Changing a minibinder against a MORN repeat protein from Providencia

The target is a MORN repeat protein from Providencia, possibly one domain of it, with the sequence: MFKLKPIKSVALLSLILLVSGCQLGGSTNSNSNSDSKFGELSELKTMEFPSTEAPKGLAEGAFETEYDNGQPKFKAWVSKGCLDKYIKTYYENGKPESLIQLKNCKIDGTVRNYHENGRIDVELTALQGKLSGPFKIYHNTPSNKPNITGTFKNGDLVGTLTEFDENGTVISKAVIRDGEIIVLQ
The binder is a minibinder of 64 residues, and its starting sequence is: MSEEFRRLIEFYKRKMEAYRNAPPDNLEDAMDIFHLLERIIFKLVKLLGPGELDEDDEVDYNAR

Predicted starting complex, target first:
């Protein structure tokens, strides 16, 4: 419901500009052919999607809620004590917000988030709550093509990261080595 | 580690602990908390890339 206030009003305009000044670009400023993400990758590896819980006594099966305008808000499958199989969320304009696959009360399979305009934002893959499998971050442009693709394995970012421009042309590739992102070429 | 990433990790851990200690007693609130936690992980993944979080990704660090 609430957003962080200390940065918000000044941050939209001047924090974006100040972040540009003392920004994450600055935090990656030592990188010639590498980008050290060791701390972030270590923390992310310890992260797990939460297990779902549902009040006991609910009938097993499909469940949904609605906005005041009658449009779907949440659609889920209720199992004993948890949400399972799927969770689908929607924006108030009726467009999808999240599509989530679950098995055994944990995220397992594809998790896809959308922008309010209907474009895909990010797609992740999980195995029993851990990041595992391919991921894609998309350009929020009319073509909605991939921006960054990569792979997790048991919470670890592995293999090759590929960056694309808005037209689908590869503009950068990197590999993960000893907690560093090493740009190829 | 970037300050945004650190704040978001701490926020996730705080919300996750609160959820475990006092799970919601109704389905809609449980879904709201699950959705919040799921989207925080999405933001953490986006912060690994070269981009930055946009306004749609803003986090209310004061949320309960």
């Amino acid at each position: 419901m609430f957003k962080l206030k200390p940065i918000k009003s000044v941050a939209l305009l001047s924090l974006i500009l100040l972040v540009s000044g003392c920004q994450l670009g600055g935090s990656t400023n030592s990188n010639s052919n590498s980008d050290s993400k060791f701390g972030e990758l270590s923390e992310l590896k310890t992260m797990e999607f939460p297990s779902t819980e549902a009040p006991k006594g609910l009938a097993e099966g499909a469940f949904e809620t609605e906005y005041d305008n009658g449009q779907p808000k949440f659609k889920a499958w209720v199992s004993k004590g948890c949400l399972d199989k799927y969770i689908k969320t929607y924006y108030e304009n009726g467009k999808p917000e999240s599509l989530i696959q679950l098995k055994n009360c944990k995220i397992d399979g594809t998790v896809r988030n959308y922008h309010e305009n209907g474009r895909i934002d990010v797609e992740l893959t999980a195995l029993q709550g851990k990041l595992s499998g391919p991921f894609k971050i998309y350009h929020n442009t009319p073509s909605n093509k991939p921006n960054i693709t990569g792979t997790f394995k048991n919470g670890d970012l592995v293999g090759t990261l590929t960056e694309f421009d808005e037209n689908g042309t590869v503009i950068s590739k990197a590999v993960i080595r000893d907690g560093e992102i090493i740009v190829l070429q | 580690m970037s300050e945004e990433f650190r704040r978001l990790i701490e926020f996730y851990k705080r919300k996750m602990e609160a959820y475990r200690n006092a799970p919601p007693d109704n389905l809609e609130d449980a879904m709201d908390i699950f959705h919040l936690l799921e989207r925080i992980i999405f933001k953490l993944v986006k912060l690994l890339g070269p981009g930055e979080l946009d306004e749609d990704d803003e986090v209310d660090y004061n949320a309960r």
Every structure and every outcome below is computed by a structure prediction model, and none has been tested by experiment.

Q: The starting design is the first template. In the middle of the binder's second helix, what does changing phenylalanine 34 to tyrosine do, when the only addition is a hydroxyl group?

A: This design is a far poorer predicted binder, so the template stays as it is. In the template, Phe34 packs against the target's Pro50, Thr52, Ile87 and Ile107. With Tyr34 the model finds no reliable placement for the binder, so there are no new contacts to compare. A likely reason is that the added polar group is unwelcome in a mostly greasy setting.

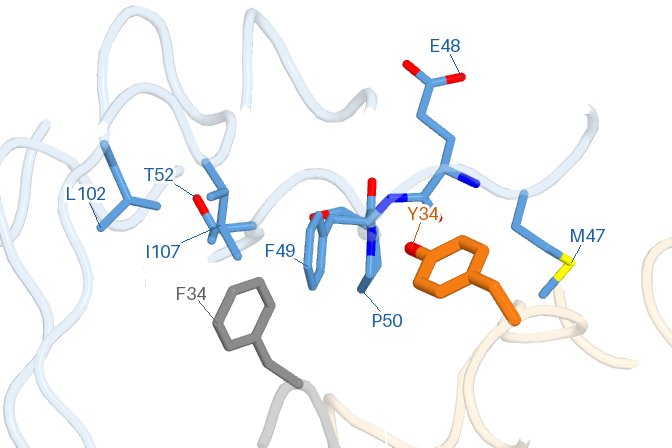
Phenylalanine 34 to tyrosine, laid onto the template's pose, with the old side chain in gray, the new one in orange and target residues including Pro50, Thr52 and Ile107 in blue. The close-ups each come from a single predicted structure, whose polar contacts are dashed; the text goes by what most predictions agree on, which may be fewer bonds.

Q: Valine 59 lies in the loop after the second helix. What follows from trimming it to alanine?

A: The change underperforms in silico by a wide margin, and the template is kept. Val59 makes only slight contact with the target's Leu4, and with Ala59 the model again settles on no dependable pose. So small a contact does not explain so large a loss, and the cause stays open.

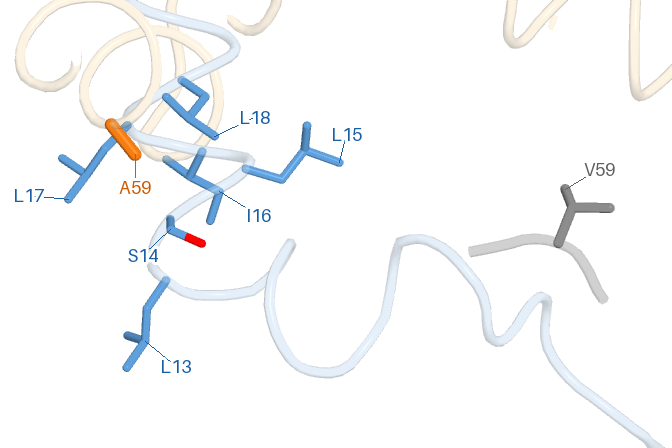
Valine 59 to alanine, laid onto the template's pose, with the target's Leu13 to Leu18 drawn.

Q: Near the end of the second helix, the binder's own proline 50 touches the target. How does the design fare with proline 50 to arginine, a long, charged side chain in place of a compact one?

A: It is a better predicted binder, and Arg50 is carried forward in a new template. Pro50 packs against the target's Ile148, whereas Arg50 packs against Val10. Elsewhere, the binder's Ile41, Phe42 and Val45 gain contacts with the target's Leu131, Phe49 and Phe135, while Leu48 loses Leu44 and Tyr61 loses Leu4. Arginine's greater length may let it reach a different patch, but the contacts do not settle why the design improves.

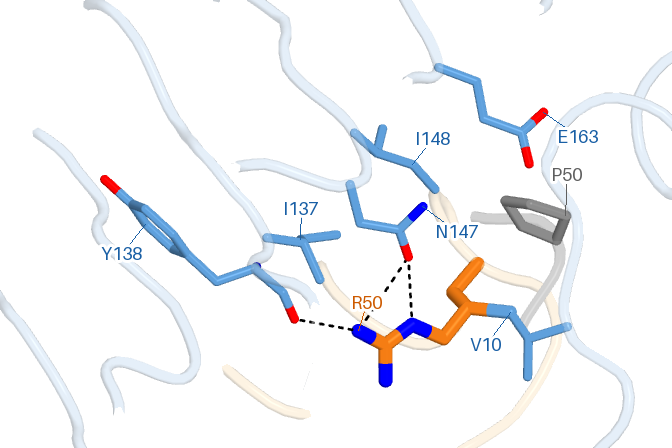
Proline 50 to arginine, with target residues including Val10, Ile148 and Glu163.

Q: Glutamate 38 sits in the second helix, facing the target's Phe49 and Ile100. What does swapping its charge for a greasy side chain do, in the change glutamate 38 to valine?

A: The new design outperforms the template in silico, so Val38 joins Arg50 in the next template. Val38 keeps Phe49 and Ile100 and adds the target's Pro50. Nearby, the binder's His35 exchanges a hydrogen bond to Glu97 for one to Thr89, and Phe5 gains Leu44. The probable reason is that valine suits these greasy neighbors better than a negative charge does.

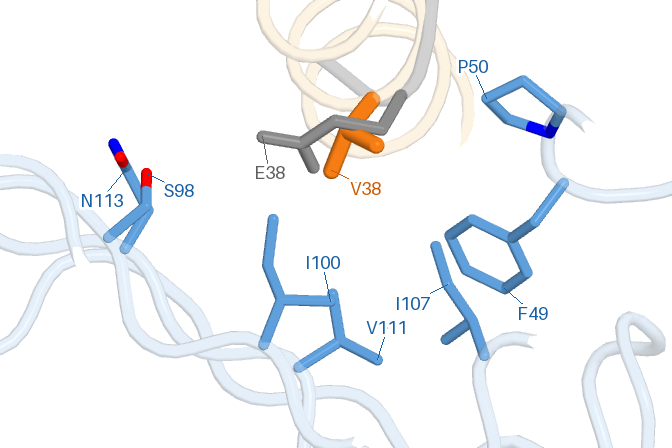
Glutamate 38 to valine, with target residues including Phe49, Pro50 and Ile100.

Q: Methionine 16, in the first helix, also packs against the target's Pro50. Does it matter if methionine 16 becomes glutamine, similar in length but polar?

A: Hardly: the design is level with the template as a predicted binder, and the template stands. Gln16 makes only light contact with the target's Glu48, Phe49 and Pro50. Other contacts shift too, with the binder's Tyr19 gaining a hydrogen bond to the backbone of Glu53 and Val38 losing Phe49. It seems that little depends on a greasy side chain here.

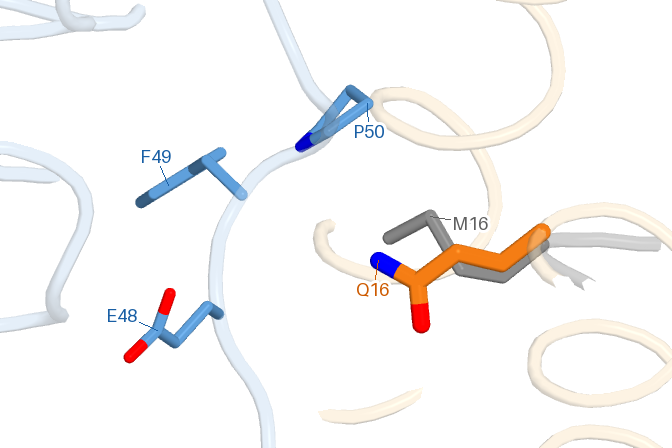
Methionine 16 to glutamine, with the target's Glu48, Phe49 and Pro50.

Q: Aspartate 32, in the second helix, forms a salt bridge with the target's Lys73 and packs against Phe74. What is the effect of aspartate 32 to leucine, which cannot form that bridge?

A: The predicted binding is about the same, and the change is not kept. Leu32 gives up the salt bridge but still packs against Phe74. Perhaps its greasy contact makes up for the lost charge pairing.

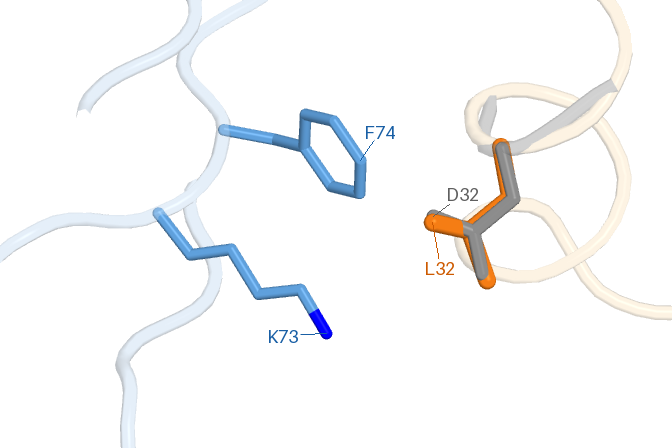
Aspartate 32 to leucine, with the target's Lys73 and Phe74.

Q: Return to position 38, where the template now has valine. If a greasy side chain is kept but made smaller, with valine 38 to alanine, what happens?

A: This design is expected to be a weaker binder, and Val38 remains. Ala38 still packs against the target's Phe49 but loses Pro50 and Ile100. The binder's Arg39 gains a salt bridge with Glu97, which does not rescue the prediction. Alanine is probably too small to fill the space that valine fills.

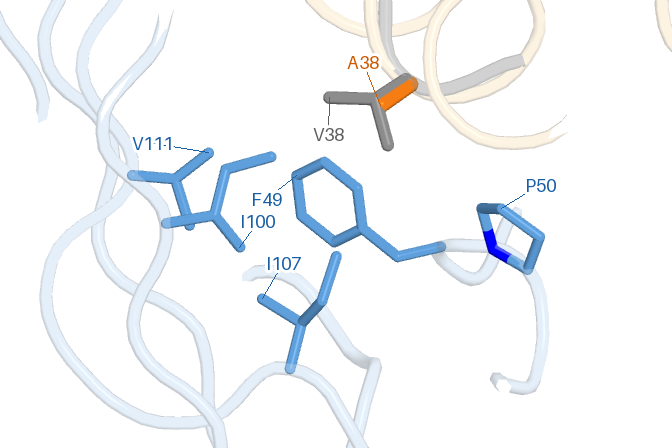
Valine 38 to alanine, with target residues including Phe49, Pro50 and Ile100.

Q: Methionine 31, in the second helix, packs against the target's Phe74, Leu83 and Ile87. How does an aromatic ring compare, with methionine 31 to phenylalanine?

A: The two are evenly matched in silico, so the template does not change. Phe31 keeps Phe74 and Ile87 and trades Leu83 for Thr89. Meanwhile the binder's Asp32 loses its salt bridge with Lys73, and His35 loses its hydrogen bond to Thr89. Both side chains are large and greasy, which may be why either one serves.

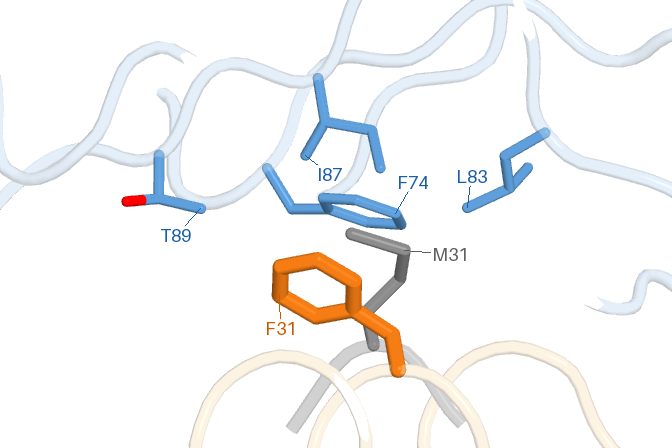
Methionine 31 to phenylalanine, with the target's Phe74, Leu83, Ile87 and Thr89.

Q: Valine 45, further along the same helix, packs against the target's Leu124, Phe135 and Phe152. Does one more carbon count, in the change valine 45 to isoleucine?

A: Not noticeably, since the design performs like the template in silico and is set aside. Ile45 keeps all three contacts and adds Leu44 and Ile137. However, the binder's Val38 loses Phe49, Leu48 loses Leu44 and Arg50 loses Ile148. The local gains may simply be offset by these losses.

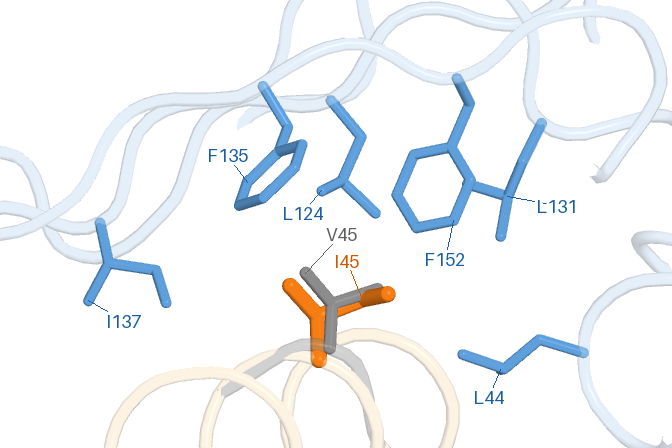
Valine 45 to isoleucine, with target residues including Leu44, Leu124, Phe135 and Ile137.

Q: Position 16 comes up again, this time with a positive charge. What does methionine 16 to arginine do?

A: It leaves the predicted binding essentially unchanged, and Met16 stays in the template. Arg16 no longer packs against the target's Pro50 but makes a hydrogen bond to the backbone of Glu48. As with glutamine, a polar side chain seems to be tolerated here, perhaps because it finds other partners.

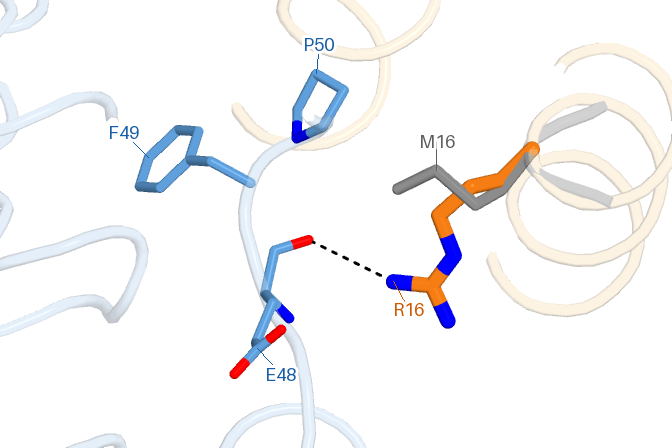
Methionine 16 to arginine, with the target's Glu48, Phe49 and Pro50.

Q: Glycine 51, in the loop just after the second helix, has no steady contact with the target. What if it gains a long, greasy side chain, through glycine 51 to methionine?

A: The result is a poorer predicted binder, and Gly51 is retained. Met51 does pack against the target's Glu40, but the whole pose shifts. The binder's Met1 loses Gly39 and Arg50 loses Ile148, although Leu48 gains Phe152. A bulky side chain may disturb a spot where glycine, having none, fits easily.

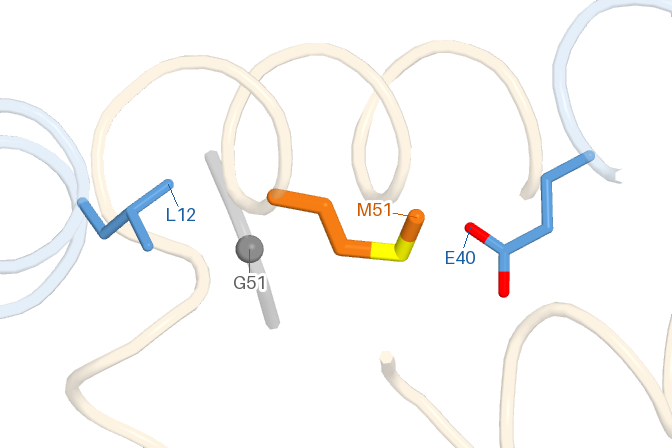
Glycine 51 to methionine, with the target's Leu12 and Glu40.

Q: Leucine 44, in the second helix, packs against the target's Met47. How does the design respond to leucine 44 to lysine, a charge in place of a greasy side chain?

A: It is expected to be a far weaker binder, and the template keeps Leu44. With Lys44, the model cannot place the binder with any confidence, so its contacts cannot be read. A plausible reason is that a positive charge suits this greasy contact badly.

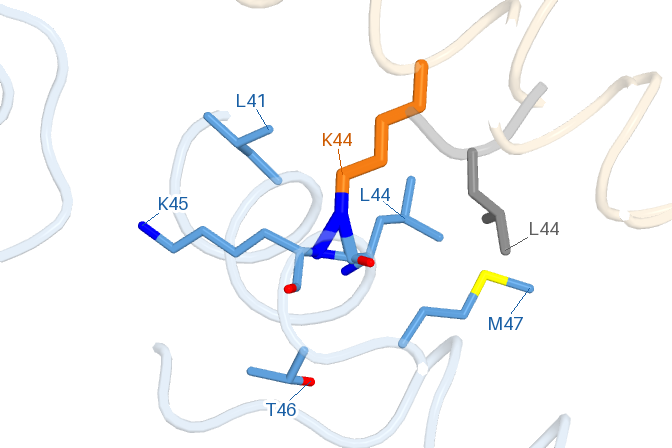
Leucine 44 to lysine, with target residues including Leu41, Leu44 and Met47.

Q: Lysine 13, in the first helix, forms a salt bridge with the target's Glu43. What is lost when lysine 13 becomes asparagine, which carries no charge?

A: The bridge is lost, but not the standing of the design, which stays on a par with the template in silico. Asn13 has no steady contact with the target. Elsewhere, the binder's Ile9 gains Met47 and Asp56 gains a hydrogen bond to His115. This one salt bridge appears to contribute little to the prediction, and the template is unchanged.

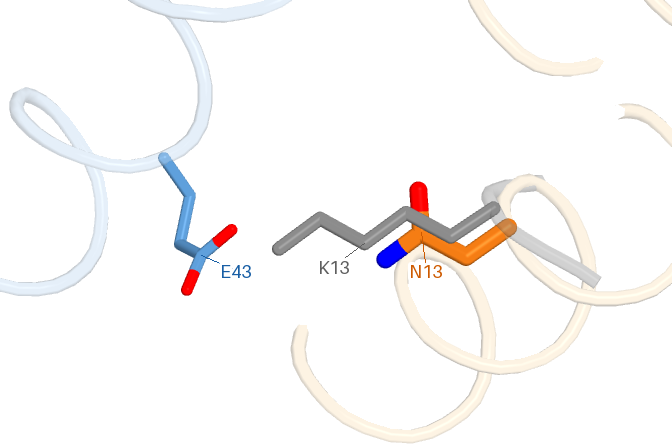
Lysine 13 to asparagine, with the target's Glu43.

Q: Glutamate 52, in the loop beyond the second helix, has no steady contact with the target. Does reversing its charge matter, with glutamate 52 to lysine?

A: The design is neither better nor worse as a predicted binder, beyond a negligible difference, and Glu52 stays. Lys52 now packs against the target's Lys8. Two positive charges side by side are unlikely to help, which may be why the new contact brings no gain.

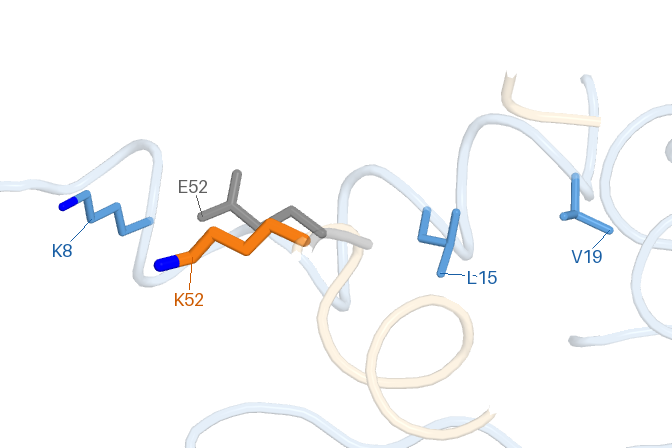
Glutamate 52 to lysine, with the target's Lys8, Leu15 and Val19.

Q: Isoleucine 9, in the first helix, packs against the target's Glu43. Since that neighbor is negatively charged, what does isoleucine 9 to arginine bring?

A: It brings no clear change in predicted binding, and the template keeps Ile9. Arg9 still packs against Glu43 and adds a salt bridge with it, but the binder's Lys13 loses its own salt bridge with the same residue. Ser2 also loses its backbone hydrogen bond to Glu40. One charge pairing seems to have replaced another.

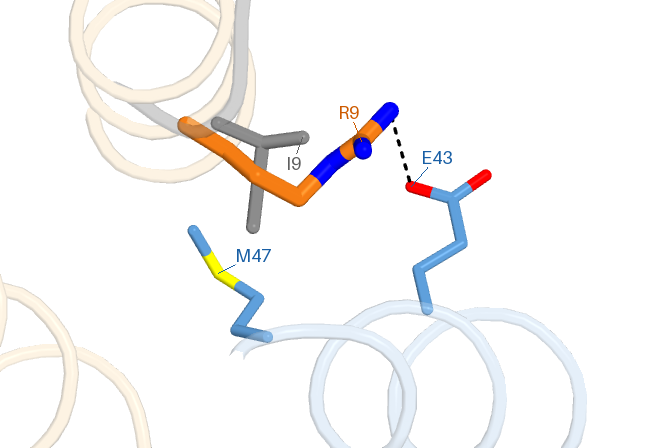
Isoleucine 9 to arginine, with the target's Glu43 and Met47.

The best design overall is therefore the starting one with two changes, proline 50 to arginine and glutamate 38 to valine, and it is expected to be a far stronger binder than the start.
Its sequence is: MSEEFRRLIEFYKRKMEAYRNAPPDNLEDAMDIFHLLVRIIFKLVKLLGRGELDEDDEVDYNAR

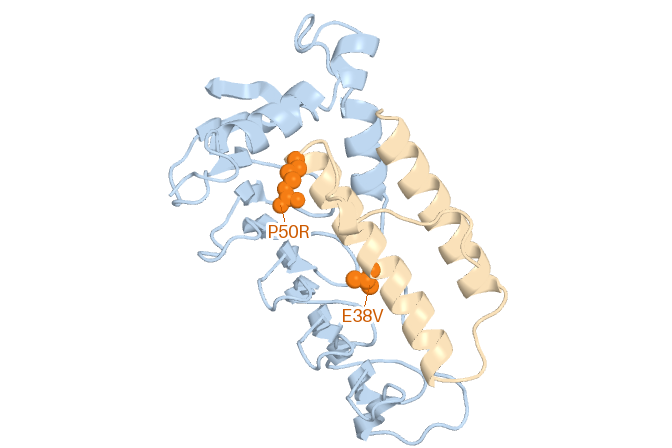
The whole final complex, with the target in pale blue, the binder in pale orange and the two changed side chains as orange spheres.

What does this target want from a binder? The predictions favor a second helix that lays greasy side chains along the target. Position 34 calls for phenylalanine, without the hydroxyl of tyrosine, against Pro50, Ile87 and Ile107. Position 38 calls for a greasy side chain of at least valine's size among the three tried, because glutamate and alanine both do less well beside Phe49, Pro50 and Ile100. Position 44 calls for leucine, near Met47, and not lysine. At position 50 arginine is favored over proline, though the reason is unclear, and its contact moves between models, resting on Ile148 in the final one.

Other positions are more forgiving. Methionine and phenylalanine do equally well at 31, as do valine and isoleucine at 45, and position 16 accepts glutamine or arginine. The salt bridges made by Asp32 and Lys13 can each be lost singly without a clear cost, though losing both at once is untested. The predictions advise against polar or charged groups at 34 and 44, a side chain as bulky as methionine at Gly51, and trimming Val59, even though its contacts do not show why it matters.